# Fitting a minibinder to a helical face of a Treponema YbgA protein

The binder covered a helical surface of a YbgA family protein from an unclassified Treponema, where a patch of aromatic and other nonpolar side chains lay between charged borders. Nothing was measured in a laboratory: all structures and effects were computer predictions.

Target sequence: MNTQKKAAQKLWAENKYLVLSKSQKIYKEIREYLKKDTANPDELKLLIDNALKLDENKSEIINTLQHIWGYFKNSADEDEKTHFFYLMSRYKENKIDQNEVLSYLSTLLKKYPNKYLEASTIFNQHTPTQSIGVCCSHKVVAVGFNTFVTTQSVGVLNPPHE

Starting minibinder, 83 residues: MSEIERKYRKYSRELAAFEKEVKESSLSEEDKRIALTILGNARENLELAAKSTDPKKIRAHLNSARFWLMGAEAFFKLAKKTQ

Predicted complex (target, then binder):
Amino acid sequence: MNTQKKAAQKLWAENKYLVLSKSQKIYKEIREYLKKDTANPDELKLLIDNALKLDENKSEIINTLQHIWGYFKNSADEDEKTHFFYLMSRYKENKIDQNEVLSYLSTLLKKYPNKYLEASTIFNQHTPTQSIGVCCSHKVVAVGFNTFVTTQSVGVLNPPHE
Amino acid sequence: MSEIERKYRKYSRELAAFEKEVKESSLSEEDKRIALTILGNARENLELAAKSTDPKKIRAHLNSARFWLMGAEAFFKLAKKTQ
């Protein structure tokens, strides 16, 4: 495999979940592109950047988060599974943004390391753009958070002010 | 019966049984709402699977339905344990 195509494949491995979260269609188009012997990282970067310009698509993001969860489903304990699915339901209800779910998955990634996911740029996204007049991003939902905290005798979890 | 049809029937039965179990439970109203929302996502995927004729799309929707069913099971099990 030539150096240019190898570099393109490395760039793809790092960005494929971010692209998938924007468009499954573009994800598939890039996979077809990478079959070509002429595939190179500069051209791939343009294809990735075009995907990243797309507006947030809730169904694509849910599909992507479902795929990422696959790395944790056999390692996560029941409290962690419950919290993940609670956050997913809140995201689908428009009560939190995708970065709250990704932040939680990042905490799972620290507890259950995976080098492939650690290289993925989907975990490096900024806090969602805020309009003027919105003073803070999402918080952990108090009802779900309070339920989780009140079921644990040792107080391992976040303080109630969150 | 095909693998697709077996999974569709299995997940549909599990969904219906689980929705009934949640509604009849002594869980708080908030916990019931969360569990039924998760199960609603499974139902949506089963409905999409039933509408599709493309086997790849059907399998994807069945996989998503299973994902949401497993999530509801984890949530309900923990909520029951702690009530």

At the start, binder helix 3 set F67 against target Q66, W69, F84, F85 and M88, with binder W68 alongside, and continued past target T82 and D79. Binder helix 2 formed salt bridges from R33 to target E93 and from E44 to target K92. Each step applied swaps to the template, meaning the best binder up to that point.

## The target helix bearing T82 and F85

Step 1, M70D+A74V, increased predicted affinity and became the template. On binder helix 3, A74 had made a backbone hydrogen bond to target T82, whereas V74 packed against target K81 and T82. Binder T37 also gained contact with target S89, and binder I38 with target F85. Position 70 had no stable partner before or after. Valine may have filled space that alanine left open, though neither swap was tested alone.

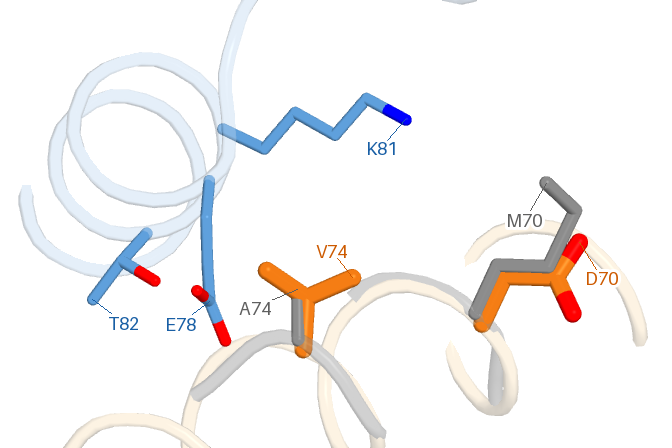
Binder swaps A74V and M70D near target E78, K81 and T82, with old side chains gray, new ones orange and target residues blue. Only one of the repeated predictions is pictured each time, with dashes for its possible hydrogen bonds; the description keeps to bonds found in a majority of the models.

Step 2, R33K+W68Q, was predicted to impair binding severely and was dropped. Binder R33 had paired with target E93, and binder W68 had rested on target F85 and M88. The variant could not be placed reliably, so its contacts were unknown. Trading a broad aromatic ring for a polar amide on that nonpolar surface was a plausible cost.

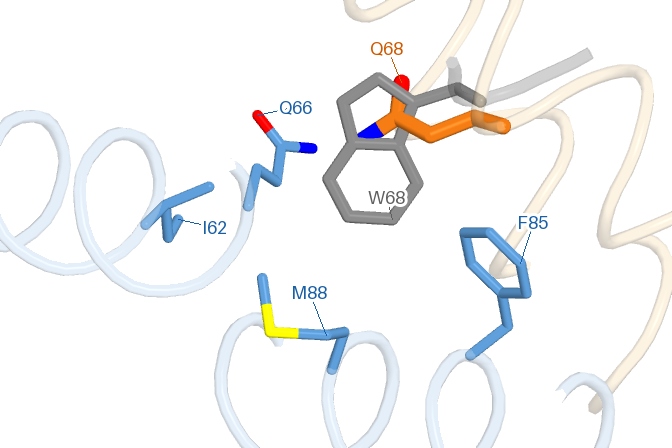
Binder swap W68Q with target I62, Q66, F85 and M88.

With S64V+F75I in step 3, predicted affinity was lower, and the template stayed. Binder position 64 still grazed target Q66, and position 75 still met target T82, but the binder shifted. Its W68 lost target F85, and its I38 replaced T37 against target S89. Two beta-branched side chains may have altered how helix 3 sat.

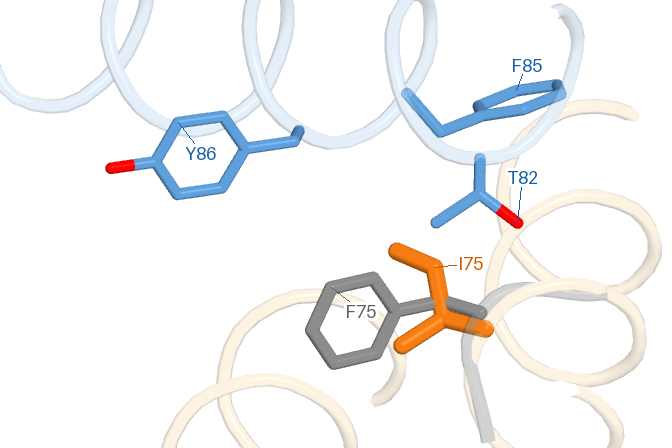
Binder swap F75I with target T82, F85 and Y86.

Step 4 introduced I38M+S52A, which was predicted to improve binding and was carried forward. On binder helix 2, M38 lay against target F85 as isoleucine had, while loop position 52 made no lasting contact in either form. Binder W68 exchanged target F85 for S89, which binder T37 lost. Flexible methionine perhaps fitted the aromatic ring more easily, but the contacts offered no clear explanation.

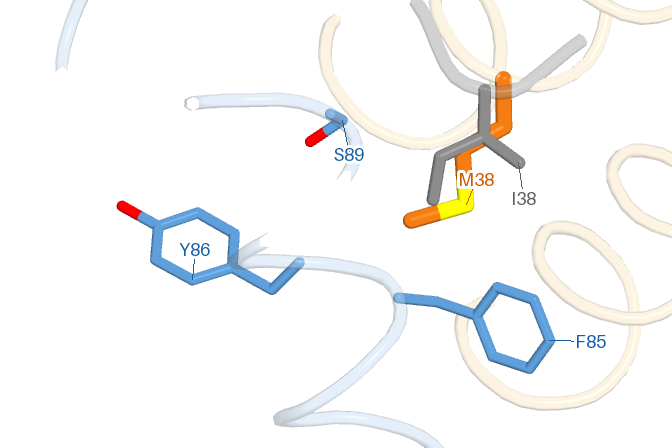
Binder swap I38M with target F85, Y86 and S89.

In step 5, V74W+K81E sharply decreased predicted affinity and was discarded. Binder V74 had touched target K81 and T82; the much larger tryptophan touched target K81 and F85. The binder's own K81 had formed a salt bridge with target E78, and glutamate there put two negative charges close together. Repulsion, excess bulk or both could have been responsible.

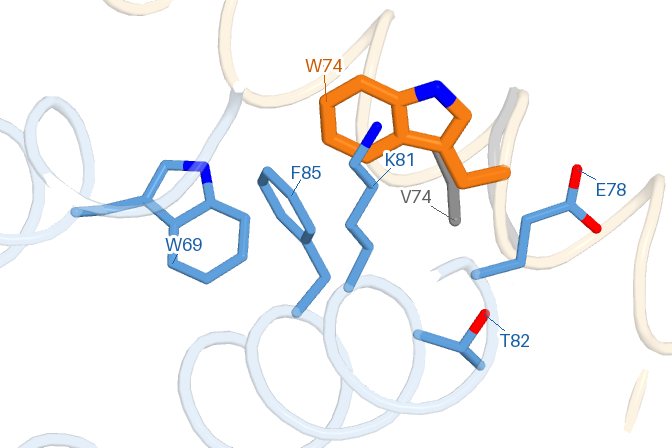
Binder swap V74W with target W69, E78, K81, T82 and F85.

## The aromatic patch and its polar borders

The step 6 variant, R33E+F67E+V74I, was expected to be a far weaker binder and was not kept. No trustworthy pose emerged. In the old arrangement, binder E33 would have faced the like charge of target E93, and binder E67 would have pushed a carboxylate among target W69, F84, F85 and M88. Both seemed harsher than enlarging binder V74 beside target K81 and T82, although the effects were not separated.

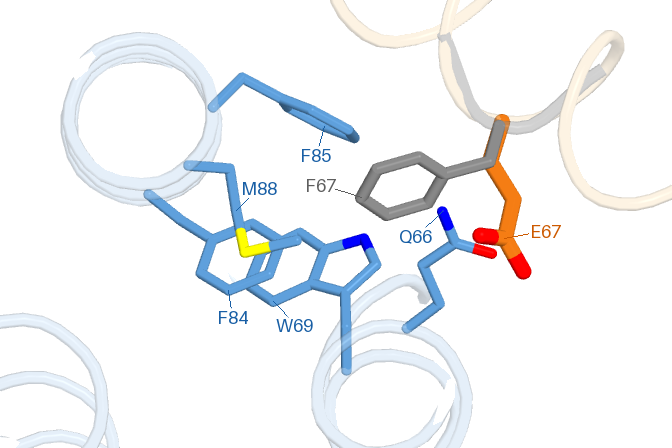
Binder swap F67E, laid onto the template's pose, with target Q66, W69, F84, F85 and M88.

The step 7 variant, A60Q+F75Y+L78Q, was expected to be a stronger binder and became the template. Binder A60 had lacked a partner, but Q60 reached target Q24 with a hydrogen bond. Binder Q78 kept leucine's contact with target T82 and hydrogen-bonded to target D79, while Y75 stayed on T82 as phenylalanine had. Amides probably suited these polar borders, though no single swap could be credited.

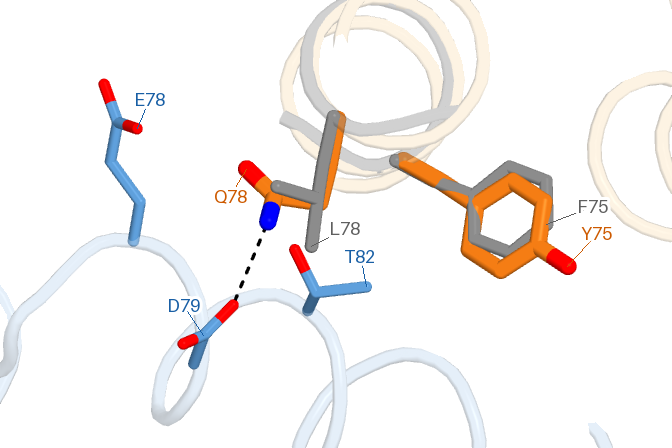
Binder swaps L78Q and F75Y with target E78, D79 and T82.

Q60S+S64H, in step 8, left predicted affinity about the same, so the template stood. The shorter binder S60 lost the hydrogen bond to target Q24. Binder S64 had bonded to target Q66, whereas H64 bonded to and leaned on target N63. Binder F67 also lost target W69. The histidine's new contacts may have offset these losses.

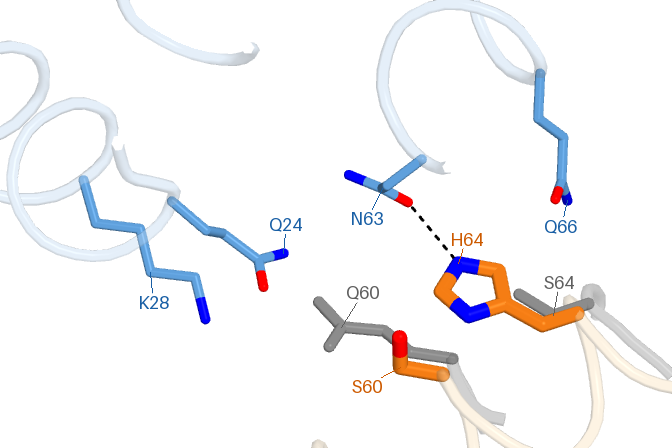
Binder swaps S64H and Q60S with target Q24, K28, N63 and Q66.

Step 9, F67L+Y75F+Q78F, was predicted to diminish binding greatly and was set aside. The binder's placement became uncertain. Leucine at 67 offered less surface to the target's aromatic patch, phenylalanine at 78 could not keep the side-chain hydrogen bond to target D79, and position 75 lost a hydroxyl near target T82. This step alone could not show which mattered.

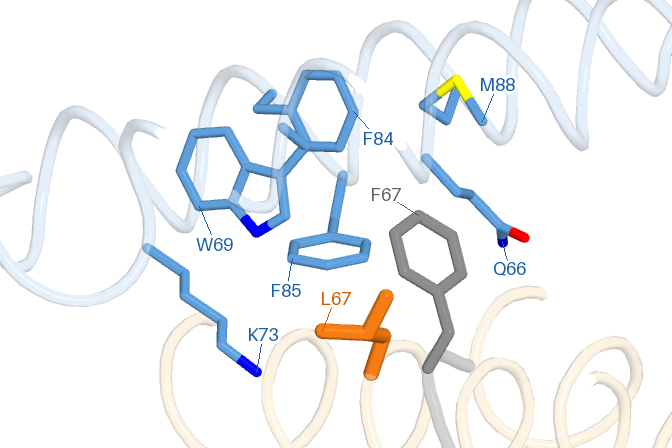
Binder swap F67L with target Q66, W69, F84, F85 and M88.

After N45D+K56E in step 10, predicted affinity was higher, and both swaps entered the template. Binder K56, early in helix 3, had sat near the like charge of target K28; E56 formed a salt bridge with it. Binder W68 added contact with target K92, and binder V74 with target F85. Position 45 on helix 2 had no persistent partner either way, so turning repulsion into attraction was the likelier explanation.

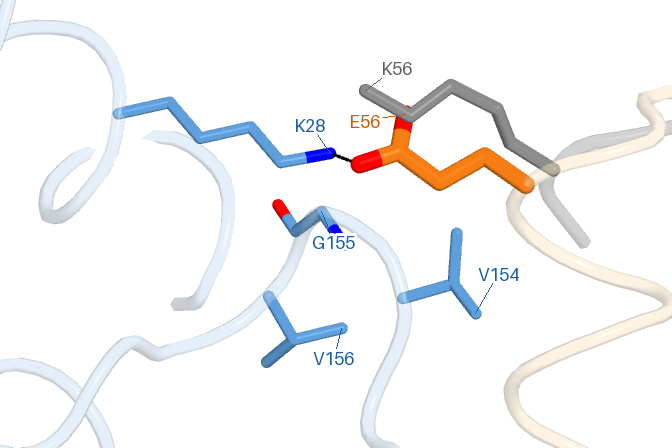
Binder swap K56E with target K28, V154, G155 and V156.

## The contact face of binder helix 3

Step 11 combined R33K+G71N; predicted affinity decreased steeply, and the template was retained. Binder R33 had bridged to target E93, and binder G71 had just brushed target F85. The variant had no dependable pose to inspect. Glycine may have left room for the target's ring that an asparagine side chain took away.

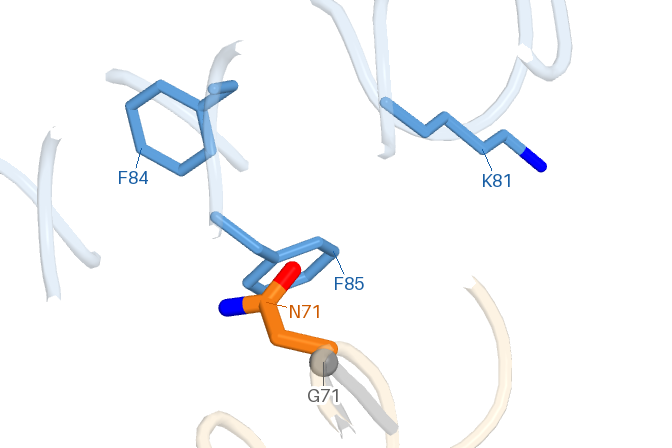
Binder swap G71N, laid onto the template's pose, with target K81, F84 and F85.

For E56L+Q60N+G71M in step 12, predicted affinity was much lower, and the swaps were dropped. Leucine removed the charge that paired with target K28, asparagine shortened the reach toward target Q24, and methionine added bulk beside target F85. Any of these might have contributed, but the complex was too uncertain to tell.

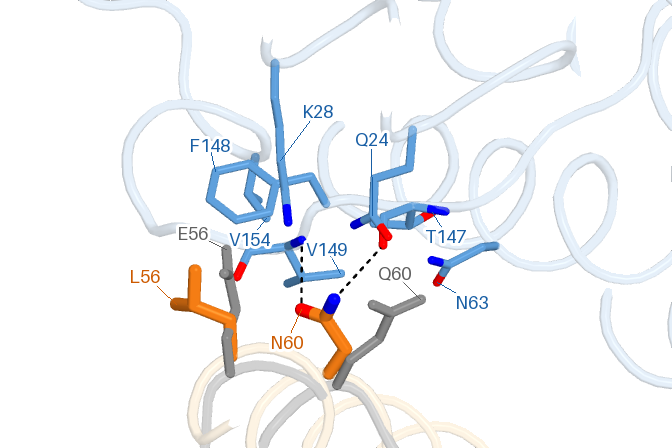
Binder swaps Q60N and E56L with target residues including Q24, K28 and N63.

Step 13 paired F67L+G71N, which was predicted to impair binding heavily and was not adopted. Again no reliable placement was found. The two binder positions lay a helical turn apart, both near target F85, with F67 also spanning the surrounding patch. Lost ring packing and new crowding were both plausible, and each swap had already appeared in a variant with far lower predicted affinity.

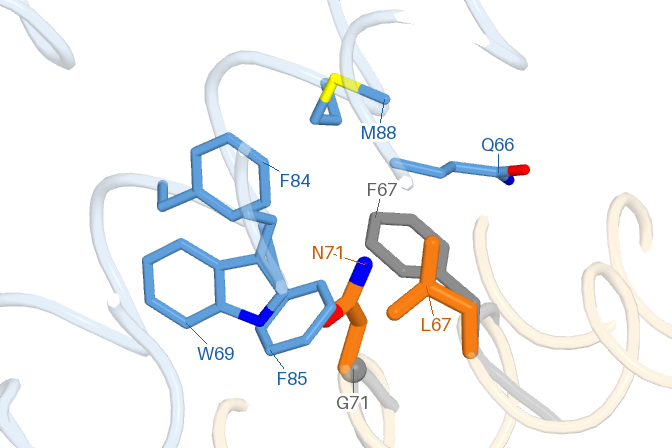
Binder swaps F67L and G71N, laid onto the template's pose, with target Q66, W69, F84, F85 and M88.

In step 14, Y75F+Q78F made little difference to predicted affinity, and the template was unchanged. The pose shifted, leaving binder F75 only skimming target T82. Binder F78 still packed against T82 but lacked the hydrogen bond to target D79, which thus seemed dispensable. Tolerance of this pair pointed to F67L as the main cost in step 9, although the template had changed in between.

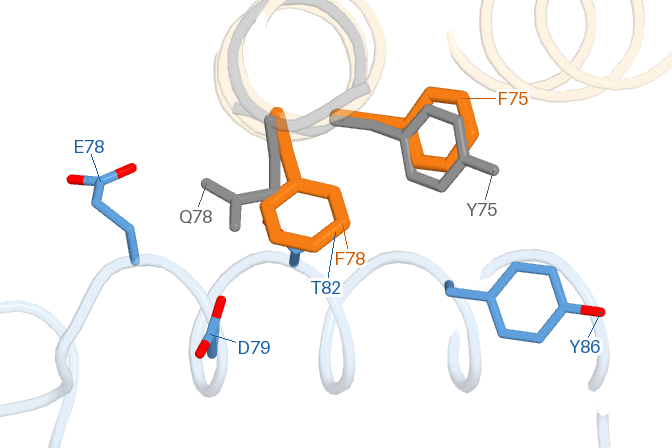
Binder swaps Q78F and Y75F with target E78, D79, T82 and Y86.

With N63Y+F67K, the step 15 design was expected to be a much weaker binder and was discarded. It adopted a different pose. Binder K67 lay against target Y71, away from the patch that F67 had covered, and binder Y63 touched target Y71 and Y116 and hydrogen-bonded to target N114, where the asparagine had had no steady partner. The nonpolar patch probably accepted lysine's charge poorly, and the new contacts did not appear to compensate.

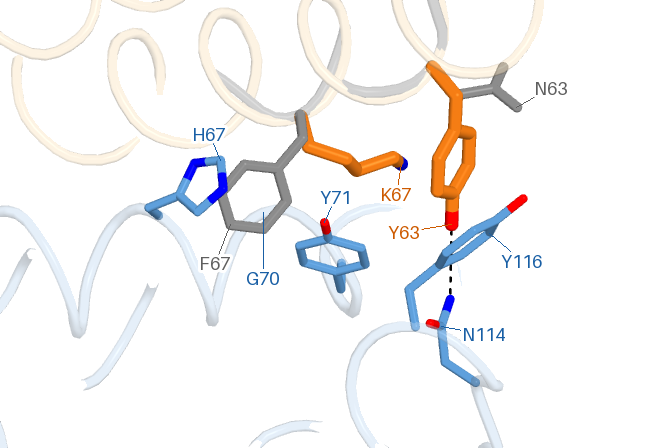
Binder swaps F67K and N63Y, with the old binder laid onto the new pose, near target H67, G70, Y71, N114 and Y116.

## The target surface from K81 to E93

Step 16, W68T+Y75E, greatly decreased predicted affinity and was not carried forward. Binder W68 had stretched across target M88, S89 and K92, and binder Y75 had rested on target T82. The variant's pose was unresolved. Threonine was presumably too small to replace tryptophan, and glutamate may have been a poor substitute for the ring at 75.

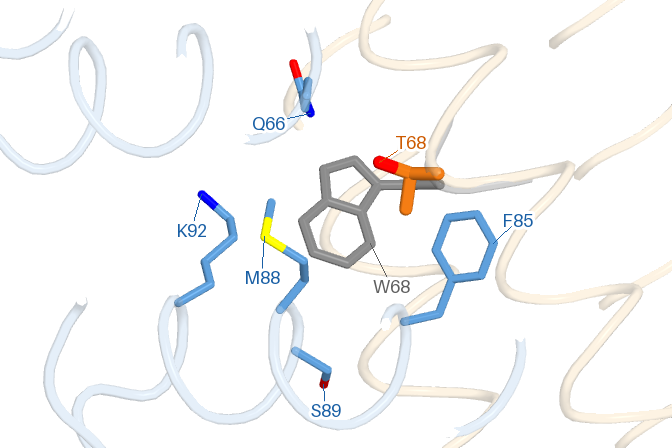
Binder swap W68T, laid onto the template's pose, with target Q66, F85, M88, S89 and K92.

Under R33K+D70V in step 17, predicted affinity was essentially unchanged, and the template stayed. Binder K33 did not maintain arginine's salt bridge to target E93, while binder V70 settled against target F85, which aspartate had only grazed. Either the bridge mattered little or the new packing made up for it. This cast more suspicion on W68Q in step 2 and G71N in step 11, without isolating them.

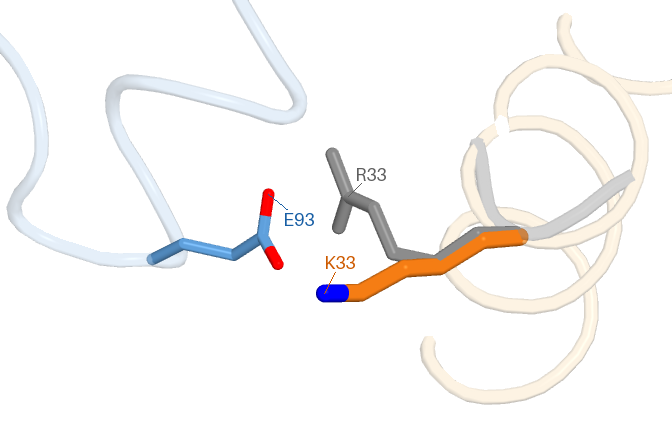
Binder swap R33K with target E93.

Step 18, M38L+V74D, was predicted to diminish binding sharply and was dropped. Binder M38 had packed against target F85 and S89, which leucine scarcely reached. Binder V74 had covered target K81, T82 and F85, whereas aspartate kept only a faint contact with K81, despite their opposite charges. The pose shifted, and binder T37 lost target E93. Poorer nonpolar packing from both helices was the likely cause.

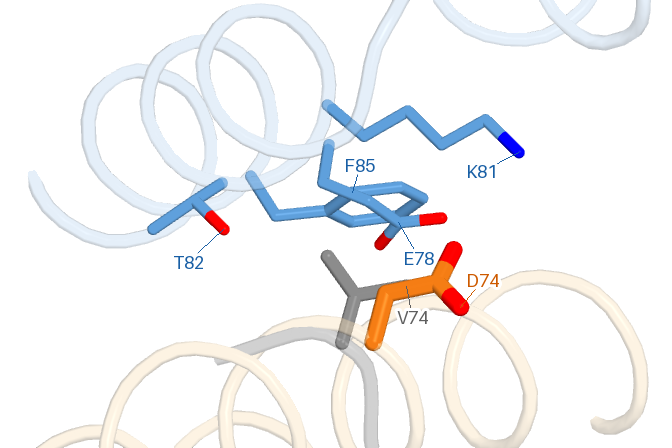
Binder swap V74D with target E78, K81, T82 and F85.

## The interface as a whole

The best design was the template from step 10, carrying I38M+N45D+S52A+K56E+A60Q+M70D+A74V+F75Y+L78Q. Its predicted affinity was far higher than that of the starting binder, and its interface was modelled with confidence.

Final sequence: MSEIERKYRKYSRELAAFEKEVKESSLSEEDKRIALTMLGNAREDLELAAKATDPEKIRQHLNSARFWLDGAEVYFKQAKKTQ

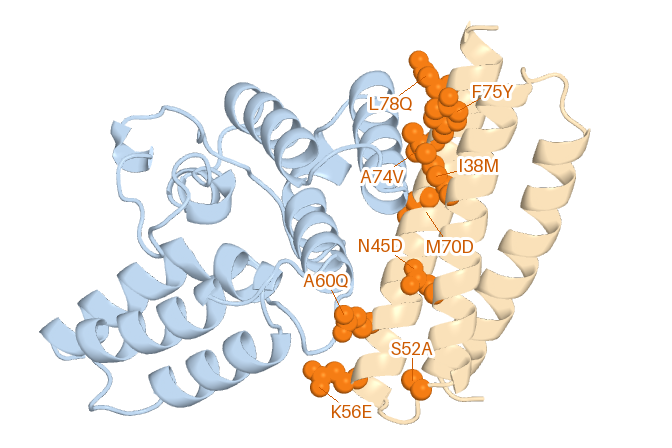
The whole final complex, with the target pale blue, the binder pale orange and side chains that differ from the start as orange spheres.

The predictions favored a nonpolar core around target F85 and M88. Binder F67 supplied a ring for the patch that included target W69 and F84, and binder W68 a broad surface across target M88, S89 and K92. Around them, the preferred binder residues were glycine at 71, compact nonpolar valine at 74 and flexible methionine at 38. Because swaps always came in groups, these assignments remained inferences.

At the borders, the predictions favored complementary charges: binder E56 opposite target K28, alongside the retained pairs of binder E44 with target K92 and binder R33 with target E93. E44 was never varied, and the R33 bridge could be lost when D70V came with it. Binder Q60, S64 and Q78 offered hydrogen bonds to target Q24, Q66 and D79, respectively, though other residues there did about as well. Either tyrosine or phenylalanine served at binder position 75, over target T82.

The binder changes to avoid, by these predictions, were a charge or a smaller side chain at 67, a smaller polar residue at 68, added bulk at 71, tryptophan or aspartate at 74, loss of the ring at 75, and like charges facing each other across the interface.